Substitutions in a minibinder against a putative restriction endonuclease domain

The target is a putative restriction endonuclease domain-containing protein from Gammaproteobacteria.

Target sequence, possibly one domain of the protein: MPSEVENQDELTELEYEDVDMGSLNHSLAQTQIVGQLLNDERFTTIVELNLDVGETDLKQFGLDVKRELKPDICLYPKGKLQPDWTCDVLKMQEMPLLVIEVLSPRQGIEEILAKIRAYFALGIKSCWMTIPANESITVYSKPREFISFSMKDTEVVDEVLDIRLPFKKIFNL

Starting binder sequence: MSEKEELRALLRRDLAYVRAEGNRYAARVIRRALRKLDAGEEQTPDEAEELKMVLNAMGEFRAR

Co-folded model of the target and the binder:
């Protein structure tokens, strides 16, 4: 018969929920997307950059005020950023052109959809949602307006930023 | 056939397709939509968007 100890193990797993955890598939998808974007000299590709939301009220999108907006991948125009290696920037005030999120195995879709609405409200031009479990990338041009790509496609296409990446290199390792 | 019955038939076809591909994510999303349709429940806006994403990724939606 299951005991309280076995239920405690399940409760520990539940307390672990909603944490944005890295995973093998999340890391591989993120790495492959970054690798392909690095070939595009029009952009500076950055991972894990904290964005300063300023006075934007994230609660209007259903987001917890304690959550950071830290996209997995973002793109800035090449040459726009002038880093000062002696004076770091902890939260970026200028918004990127593109934000790419990669869904973690235990992350709810509703959270990422809320983040996408927030990114557009901050003036970001395009957002991608990558779902490794579905082997898909959904490209948003506005909230709730998107085109989804899968392994049946040759390229991911972002018409807002004129980006085309070979799709099969991302998930077919 | 009513609009509801037509939608149900389409979703059942799509469910069979994604299950044959072994796509458990898409299957879960389509099954939820079928369950709510059968119960007379509406999907939330986010649930409807997730379903649309799954169907769009299958390629047939984009071909239209």
């Amino acid at each position: 018969m299951p005991s309280e100890v076995e239920n405690q193990d399940e409760l520990t797993e539940l307390e672990y929920e909603d944490v944005d955890m890295g995973s093998l598939n999340h890391s591989l998808a993120q790495t492959q997307i970054v690798g392909q974007l690095l070939n595009d000299e029009r952009f500076t590709t950055i991972v894990e950059l904290n964005l300063d939301v300023g006075e934007t009220d994230l609660k209007q999108f259903g987001l917890d005020v304690k959550r950071e907006l830290k996209p997995d991948i973002c793109l800035y125009p090449k040459g726009k950023l002038q880093p000062d290696w002696t004076c770091d920037v902890l939260k970026m005030q200028e918004m990127p052109l593109l934000v790419i999120e990669v869904l973690s195995p235990r992350q709810g879709i509703e959270e990422i959809l809320a983040k996408i609405r927030a990114y557009f409200a901050l003036g970001i031009k395009s957002c991608w949602m990558t779902i490794p479990a579905n082997e898909s990338i959904t490209v948003y041009s506005k909230p709730r307006e998107f085109i989804s790509f899968s392994m049946k496609d040759t390229e991911v296409v972002d018409e807002v930023l004129d980006i085309r990446l070979p799709f099969k290199k991302i998930f077919n390792l | 056939m009513s609009e509801k019955e037509e939608l149900r038939a389409l979703l059942r076809r799509d469910l069979a397709y994604v299950r044959a591909e072994g796509n458990r994510y898409a299957a879960r999303v389509i099954r939820r939509a079928l369950r709510k349709l059968d119960a007379g429940e509406e999907q939330t806006p986010d649930e409807a968007e997730e379903l649309k994403m799954v169907l769009n990724a299958m390629g047939e939606f984009r071909a239209r």

All structures and binding outcomes here are computed, and none comes from experiment.

The first variant combines D46S and N56K, both in the binder's third helix. Asp46 rests against the target's Glu110 and Leu113 and forms salt bridges with its Arg117 and Arg144, while Asn56 hydrogen bonds to the backbone of target Ser148. What the pair produces is much weaker predicted binding, so the starting design remains the template. No reliable pose emerges. Losing the acid beside two arginines could be costly, but so could losing the hydrogen bond.

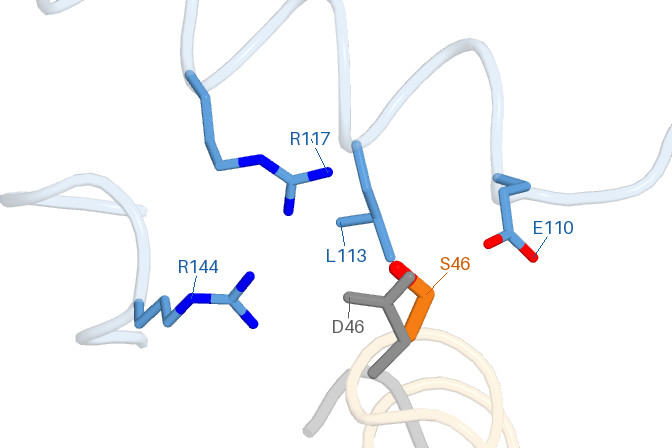
D46S near target Glu110, Leu113, Arg117 and Arg144, with the old side chain gray, the new one orange and target residues blue. Throughout, dashed lines are the polar contacts of just the one model drawn; some don't hold up in repeat predictions, and the text doesn't count them.

A57K replaces a third-helix alanine that makes a backbone hydrogen bond with the target's Ser150. This variant is predicted to associate far less readily than the template, and its placement is uncertain. Lysine has the same backbone groups, so the likely problem is fitting a long, charged side chain where the chains approach so closely.

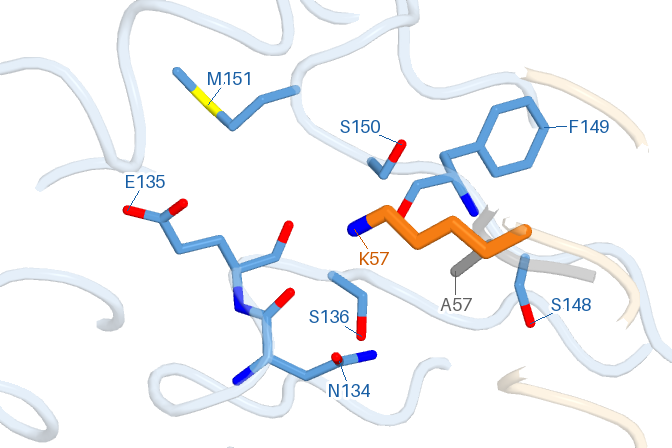
A57K laid onto the template's pose, near target Ser136, Ser148 and Ser150.

M58D changes the neighboring methionine, which has a backbone hydrogen bond with the target's Lys152. When it is applied, binding is expected to weaken sharply, and the model finds no convincing complex. An acid near a lysine sounds attractive, but aspartate is a poor helix former and may unsettle this end of the helix.

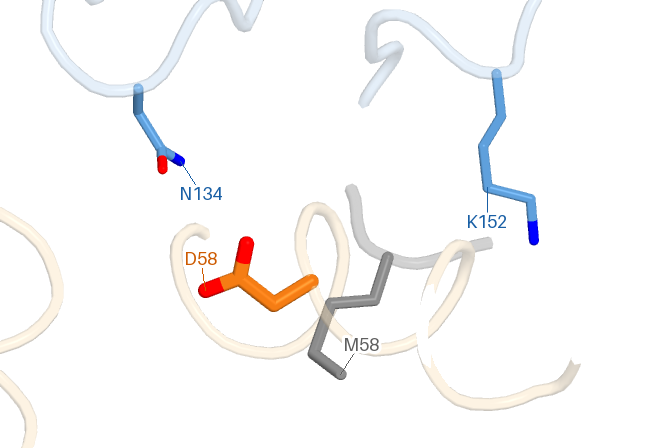
M58D with target Asn134 and Lys152.

R62K sits in the binder's tail, where the arginine lies against the target's Ile147, hydrogen bonds to the Ser148 backbone and pairs with Asp153. With lysine in place, the binder is predicted to roughly match the template, which is retained. Both polar interactions survive and the Ile147 contact goes, suggesting that a flexible positive side chain is enough here.

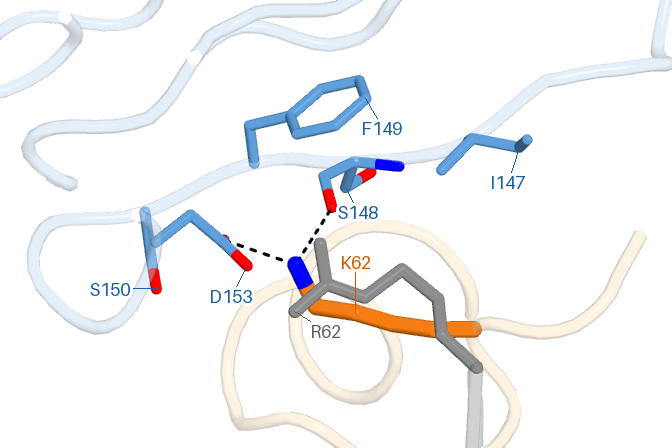
R62K with target Ile147, Ser148 and Asp153.

E50V and N56L come together in the third helix. Glu50 leans on the target's Ile109, and Asn56 provides the hydrogen bond to its Ser148. The variant is expected to bind far less tightly than the template and yields no dependable pose. Leucine cannot make the asparagine's side-chain hydrogen bond and valine is less comfortable in a helix than glutamate, so either could be responsible.

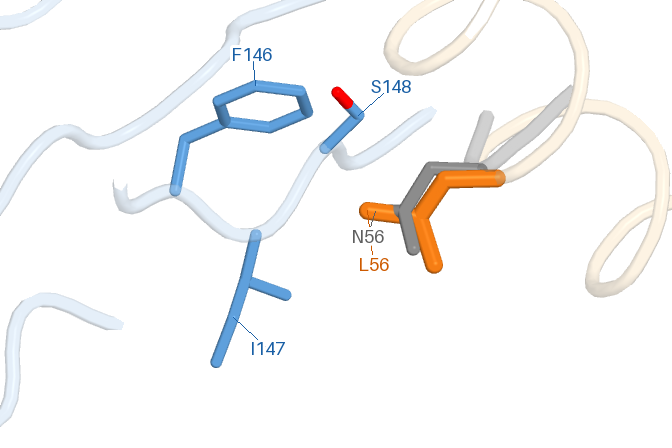
N56L laid onto the template's pose, beside target Phe146, Ile147 and Ser148.

Y25A removes a ring from the second helix that nestles against the target's Ile131, Ala133 and Asn134. The result is a large drop in predicted binding, with no well-defined complex. A methyl group probably leaves most of this partly hydrophobic patch uncovered.

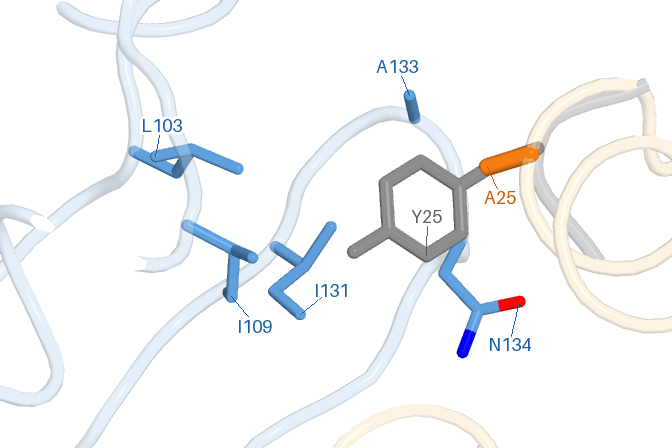
Y25A laid onto the template's pose, near target Ile131, Ala133 and Asn134.

D46E lengthens the acid that pairs with the target's Arg117 and Arg144 by one carbon. The modelled variant associates much less readily than the template, and its position cannot be trusted. Since the charge is unchanged, geometry probably matters: the longer side chain may overshoot the arginines or bring its charge too near the target's Glu110.

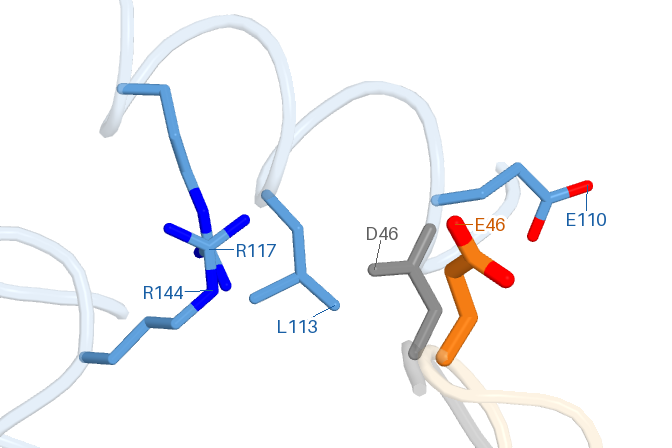
D46E among target Glu110, Leu113, Arg117 and Arg144.

N23D and E50R alter a loop asparagine that hydrogen bonds to the target's Asn134 and the glutamate lying against its Ile109. When both are applied, predicted binding weakens greatly and no clear pose remains. Aspartate cannot donate a hydrogen bond as asparagine does, and arginine adds bulk and reverses a charge, but the two effects cannot be separated.

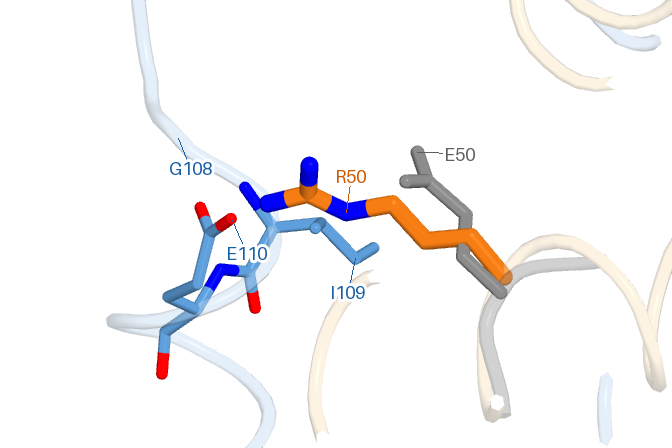
E50R laid onto the template's pose, near target Gly108, Ile109 and Glu110.

E21R reverses the charge of a first-helix residue that has no consistent contact with the target. With it in place, the binder appears in the prediction to match the template, and it is not carried forward. The arginine makes no lasting contact either, which probably explains the tolerance. The pose does move: binder Asn23 gains a hydrogen bond to the backbone of target Ala133, while binder Glu47 comes near the like-charged target Glu110.

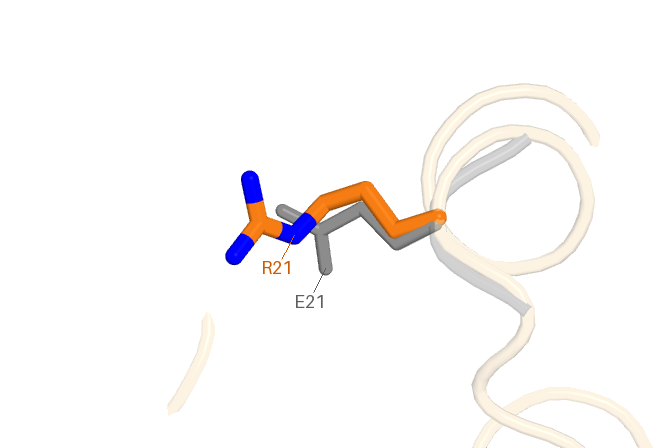
E21R with the old binder laid onto the new pose, and no target residue close enough to draw.

Y25Q puts glutamine in place of the tyrosine covering the target's Ile131, Ala133 and Asn134. This variant is expected to bind much less tightly than the template, and it does not settle into a credible pose. Taken with alanine, this suggests that the patch needs a broad ring surface, which a flexible polar side chain cannot supply.

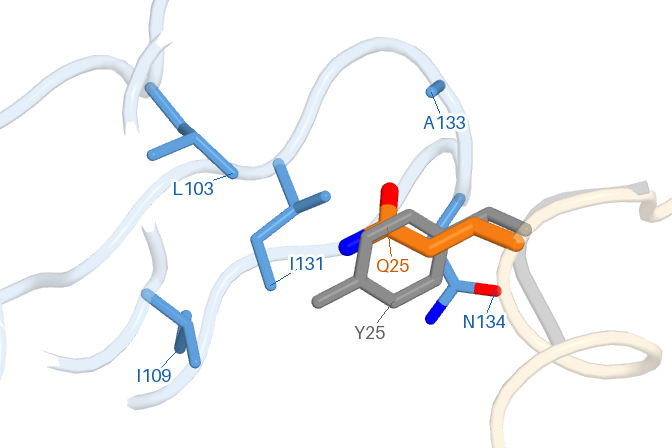
Y25Q laid onto the template's pose, near target Ile131, Ala133 and Asn134.

Y25K and D46Y replace both that tyrosine and the aspartate paired with the target's arginines. What they produce is far weaker computed binding, with the binder's placement unresolved. Each position has already proved sensitive to single substitutions, so both may contribute.

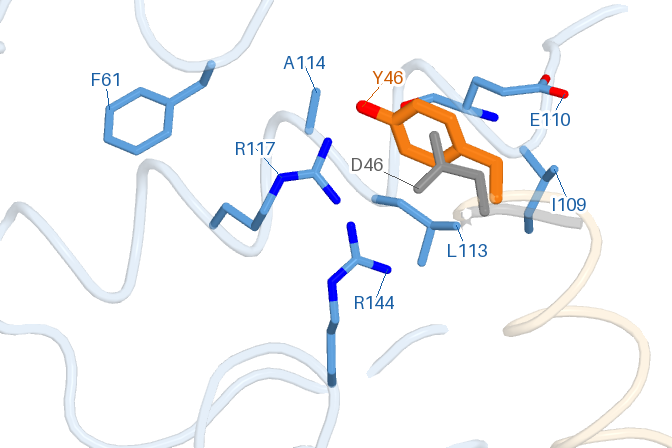
D46Y laid onto the template's pose, near target Glu110, Leu113, Arg117 and Arg144.

M53I lies in the middle of the third helix. The methionine touches the target's Ile109, Met129, Thr138 and Phe146 and makes a backbone hydrogen bond with its Ser148. The variant is predicted to associate more readily than the template, and it becomes the new template. Isoleucine keeps Met129, Phe146 and the hydrogen bond but no longer reaches Ile109 or Thr138, so the contacts alone do not explain the gain. A less flexible hydrophobic side chain may simply cost less to fix in place.

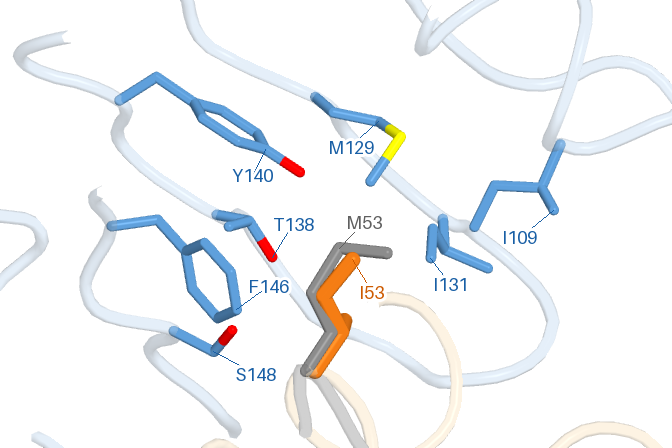
M53I among target Ile109, Met129, Thr138, Phe146 and Ser148.

E49D and R64N are made on this new template. Glu49, in the third helix, lies against the target's Leu113 and Phe146, hydrogen bonds to its Tyr140 and pairs with its Arg144, while the terminal Arg64 only grazes target Ile147. When both are applied, predicted binding stays about the same, and the template is kept. Asp49 holds on to Arg144 and Phe146 but loses Leu113 and Tyr140, and Asn64 just brushes Phe146.

The pose also shifts. Binder Pro45 now meets target Arg144, and binder Glu47 and Glu50 approach the like-charged target Glu110. Binder Asn23 loses its bond to target Asn134, and binder Ile53 parts from target Met129 and Ser148. It is unclear why these losses cost so little, though the preserved salt bridge may help.

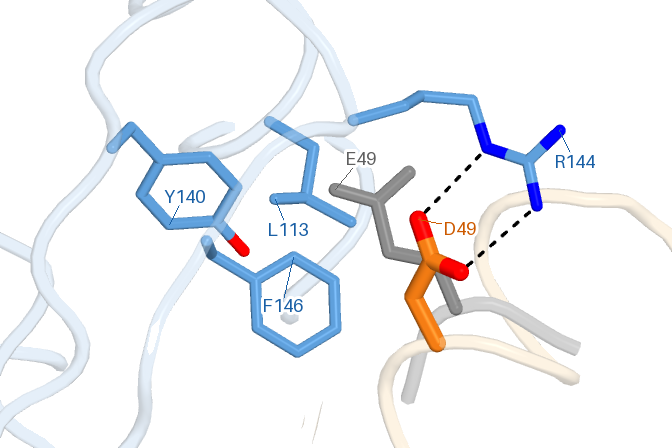
E49D with target Leu113, Tyr140, Arg144 and Phe146.

Y25K and E50W replace the ring on the target's Ile131 patch and the glutamate against its Ile109. With these in place, the binder is predicted to fall far short of the template. Here there is a pose to inspect, though a displaced one. Lys25 hydrogen bonds to the backbones of the target's Glu17 and Arg106, and Trp50 covers its Leu103, Ile109, Met129 and Ile131. Binder Ala26 and Val29 reach target Ile109, and binder Arg32 pairs with target Glu110.

Meanwhile, binder Asn23 loses its hydrogen bond to target Asn134, and binder Ile53 and Asn56 both lose theirs to target Ser148. The new contacts apparently cannot make up for the original arrangement.

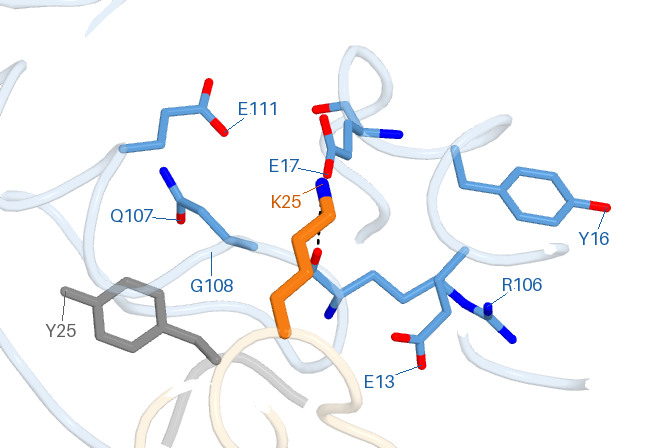
Y25K with the old binder laid onto the new pose, near target Glu17, Arg106, Gln107 and Gly108.

I53Q swaps out the isoleucine resting on the target's Met129 and Phe146. The variant is expected to bind far less tightly than the template and gives no trustworthy complex. Glutamine is similar in length to the original methionine, so the likely penalty is burying a polar amide against a hydrophobic surface.

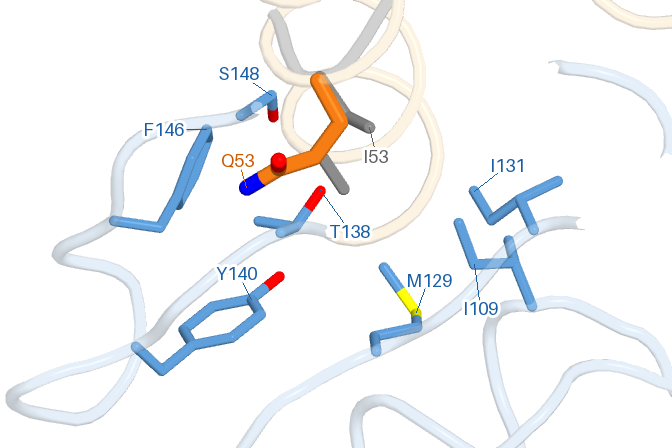
I53Q laid onto the template's pose, near target Met129, Thr138 and Phe146.

E49K and R62K change the glutamate that engages the target's Tyr140 and Arg144 and the tail arginine that engages its Ser148 and Asp153. What they produce is a steep fall in predicted binding, without a reliable pose. R62K alone was tolerated on the earlier template, so suspicion falls on E49K, which would replace a salt bridge with repulsion from Arg144.

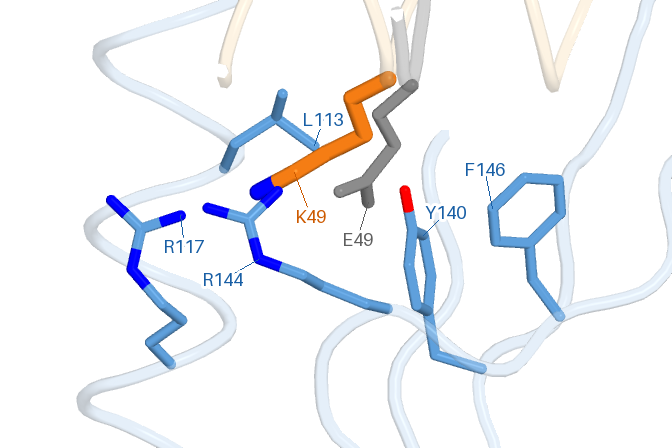
E49K laid onto the template's pose, near target Arg117, Tyr140, Arg144 and Phe146.

Y17E and K52R involve the first and third helices. In the current template, binder Tyr17 makes only glancing contact with the target's Lys152, and binder Lys52 lies against its Phe146. This variant is predicted to associate more readily than the template, and both substitutions are kept. The new Glu17 forms a salt bridge with Lys152, while Arg52 stays on Phe146 and adds a hydrogen bond to the backbone of target Arg144. Either new interaction could account for the gain, as neither substitution is tested alone.

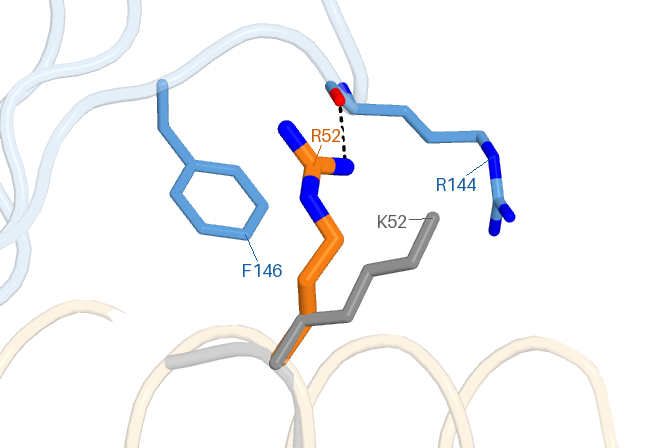
K52R with target Arg144 and Phe146.

The best design overall carries Y17E, K52R and M53I. It is predicted to bind far better than the starting design, with a confidently modelled interface.

Final binder sequence: MSEKEELRALLRRDLAEVRAEGNRYAARVIRRALRKLDAGEEQTPDEAEELRIVLNAMGEFRAR

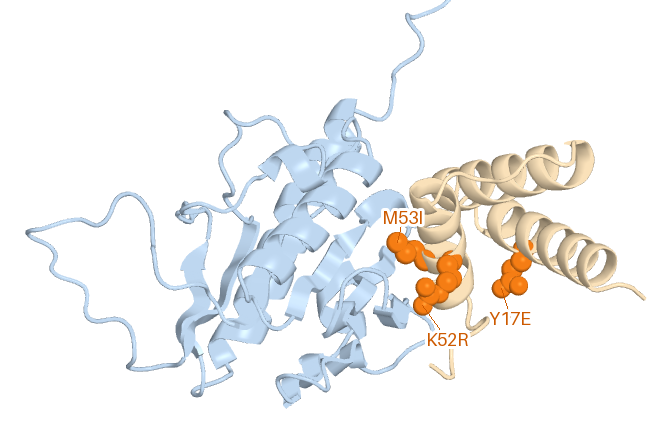
The whole final complex, with the target pale blue, the binder pale orange and the side chains that differ from the start as orange spheres.

For this target, the predictions favor an interface carried by the binder's third helix, supported by Tyr25 on the target's Ile131, Ala133 and Asn134. Binder position 53 needs a hydrophobic side chain against target Met129 and Phe146, with isoleucine preferred to methionine. Position 46 favors aspartate specifically, facing target Arg117, and position 49 favors an acid facing target Arg144. Position 57 seems to need a small residue so that its backbone can reach target Ser150.

Around the edges, the predictions favor binder Glu17 and Arg52 as a pair, and either arginine or lysine at 62 for target Asp153. Binder Asn23, Glu50 and Asn56 are sensible to keep, although they are changed only in combination. The things to avoid are losing the ring at 25, lengthening the acid at 46, a polar residue at 53, lysine at 57, aspartate at 58 and, probably, a positive charge at 49.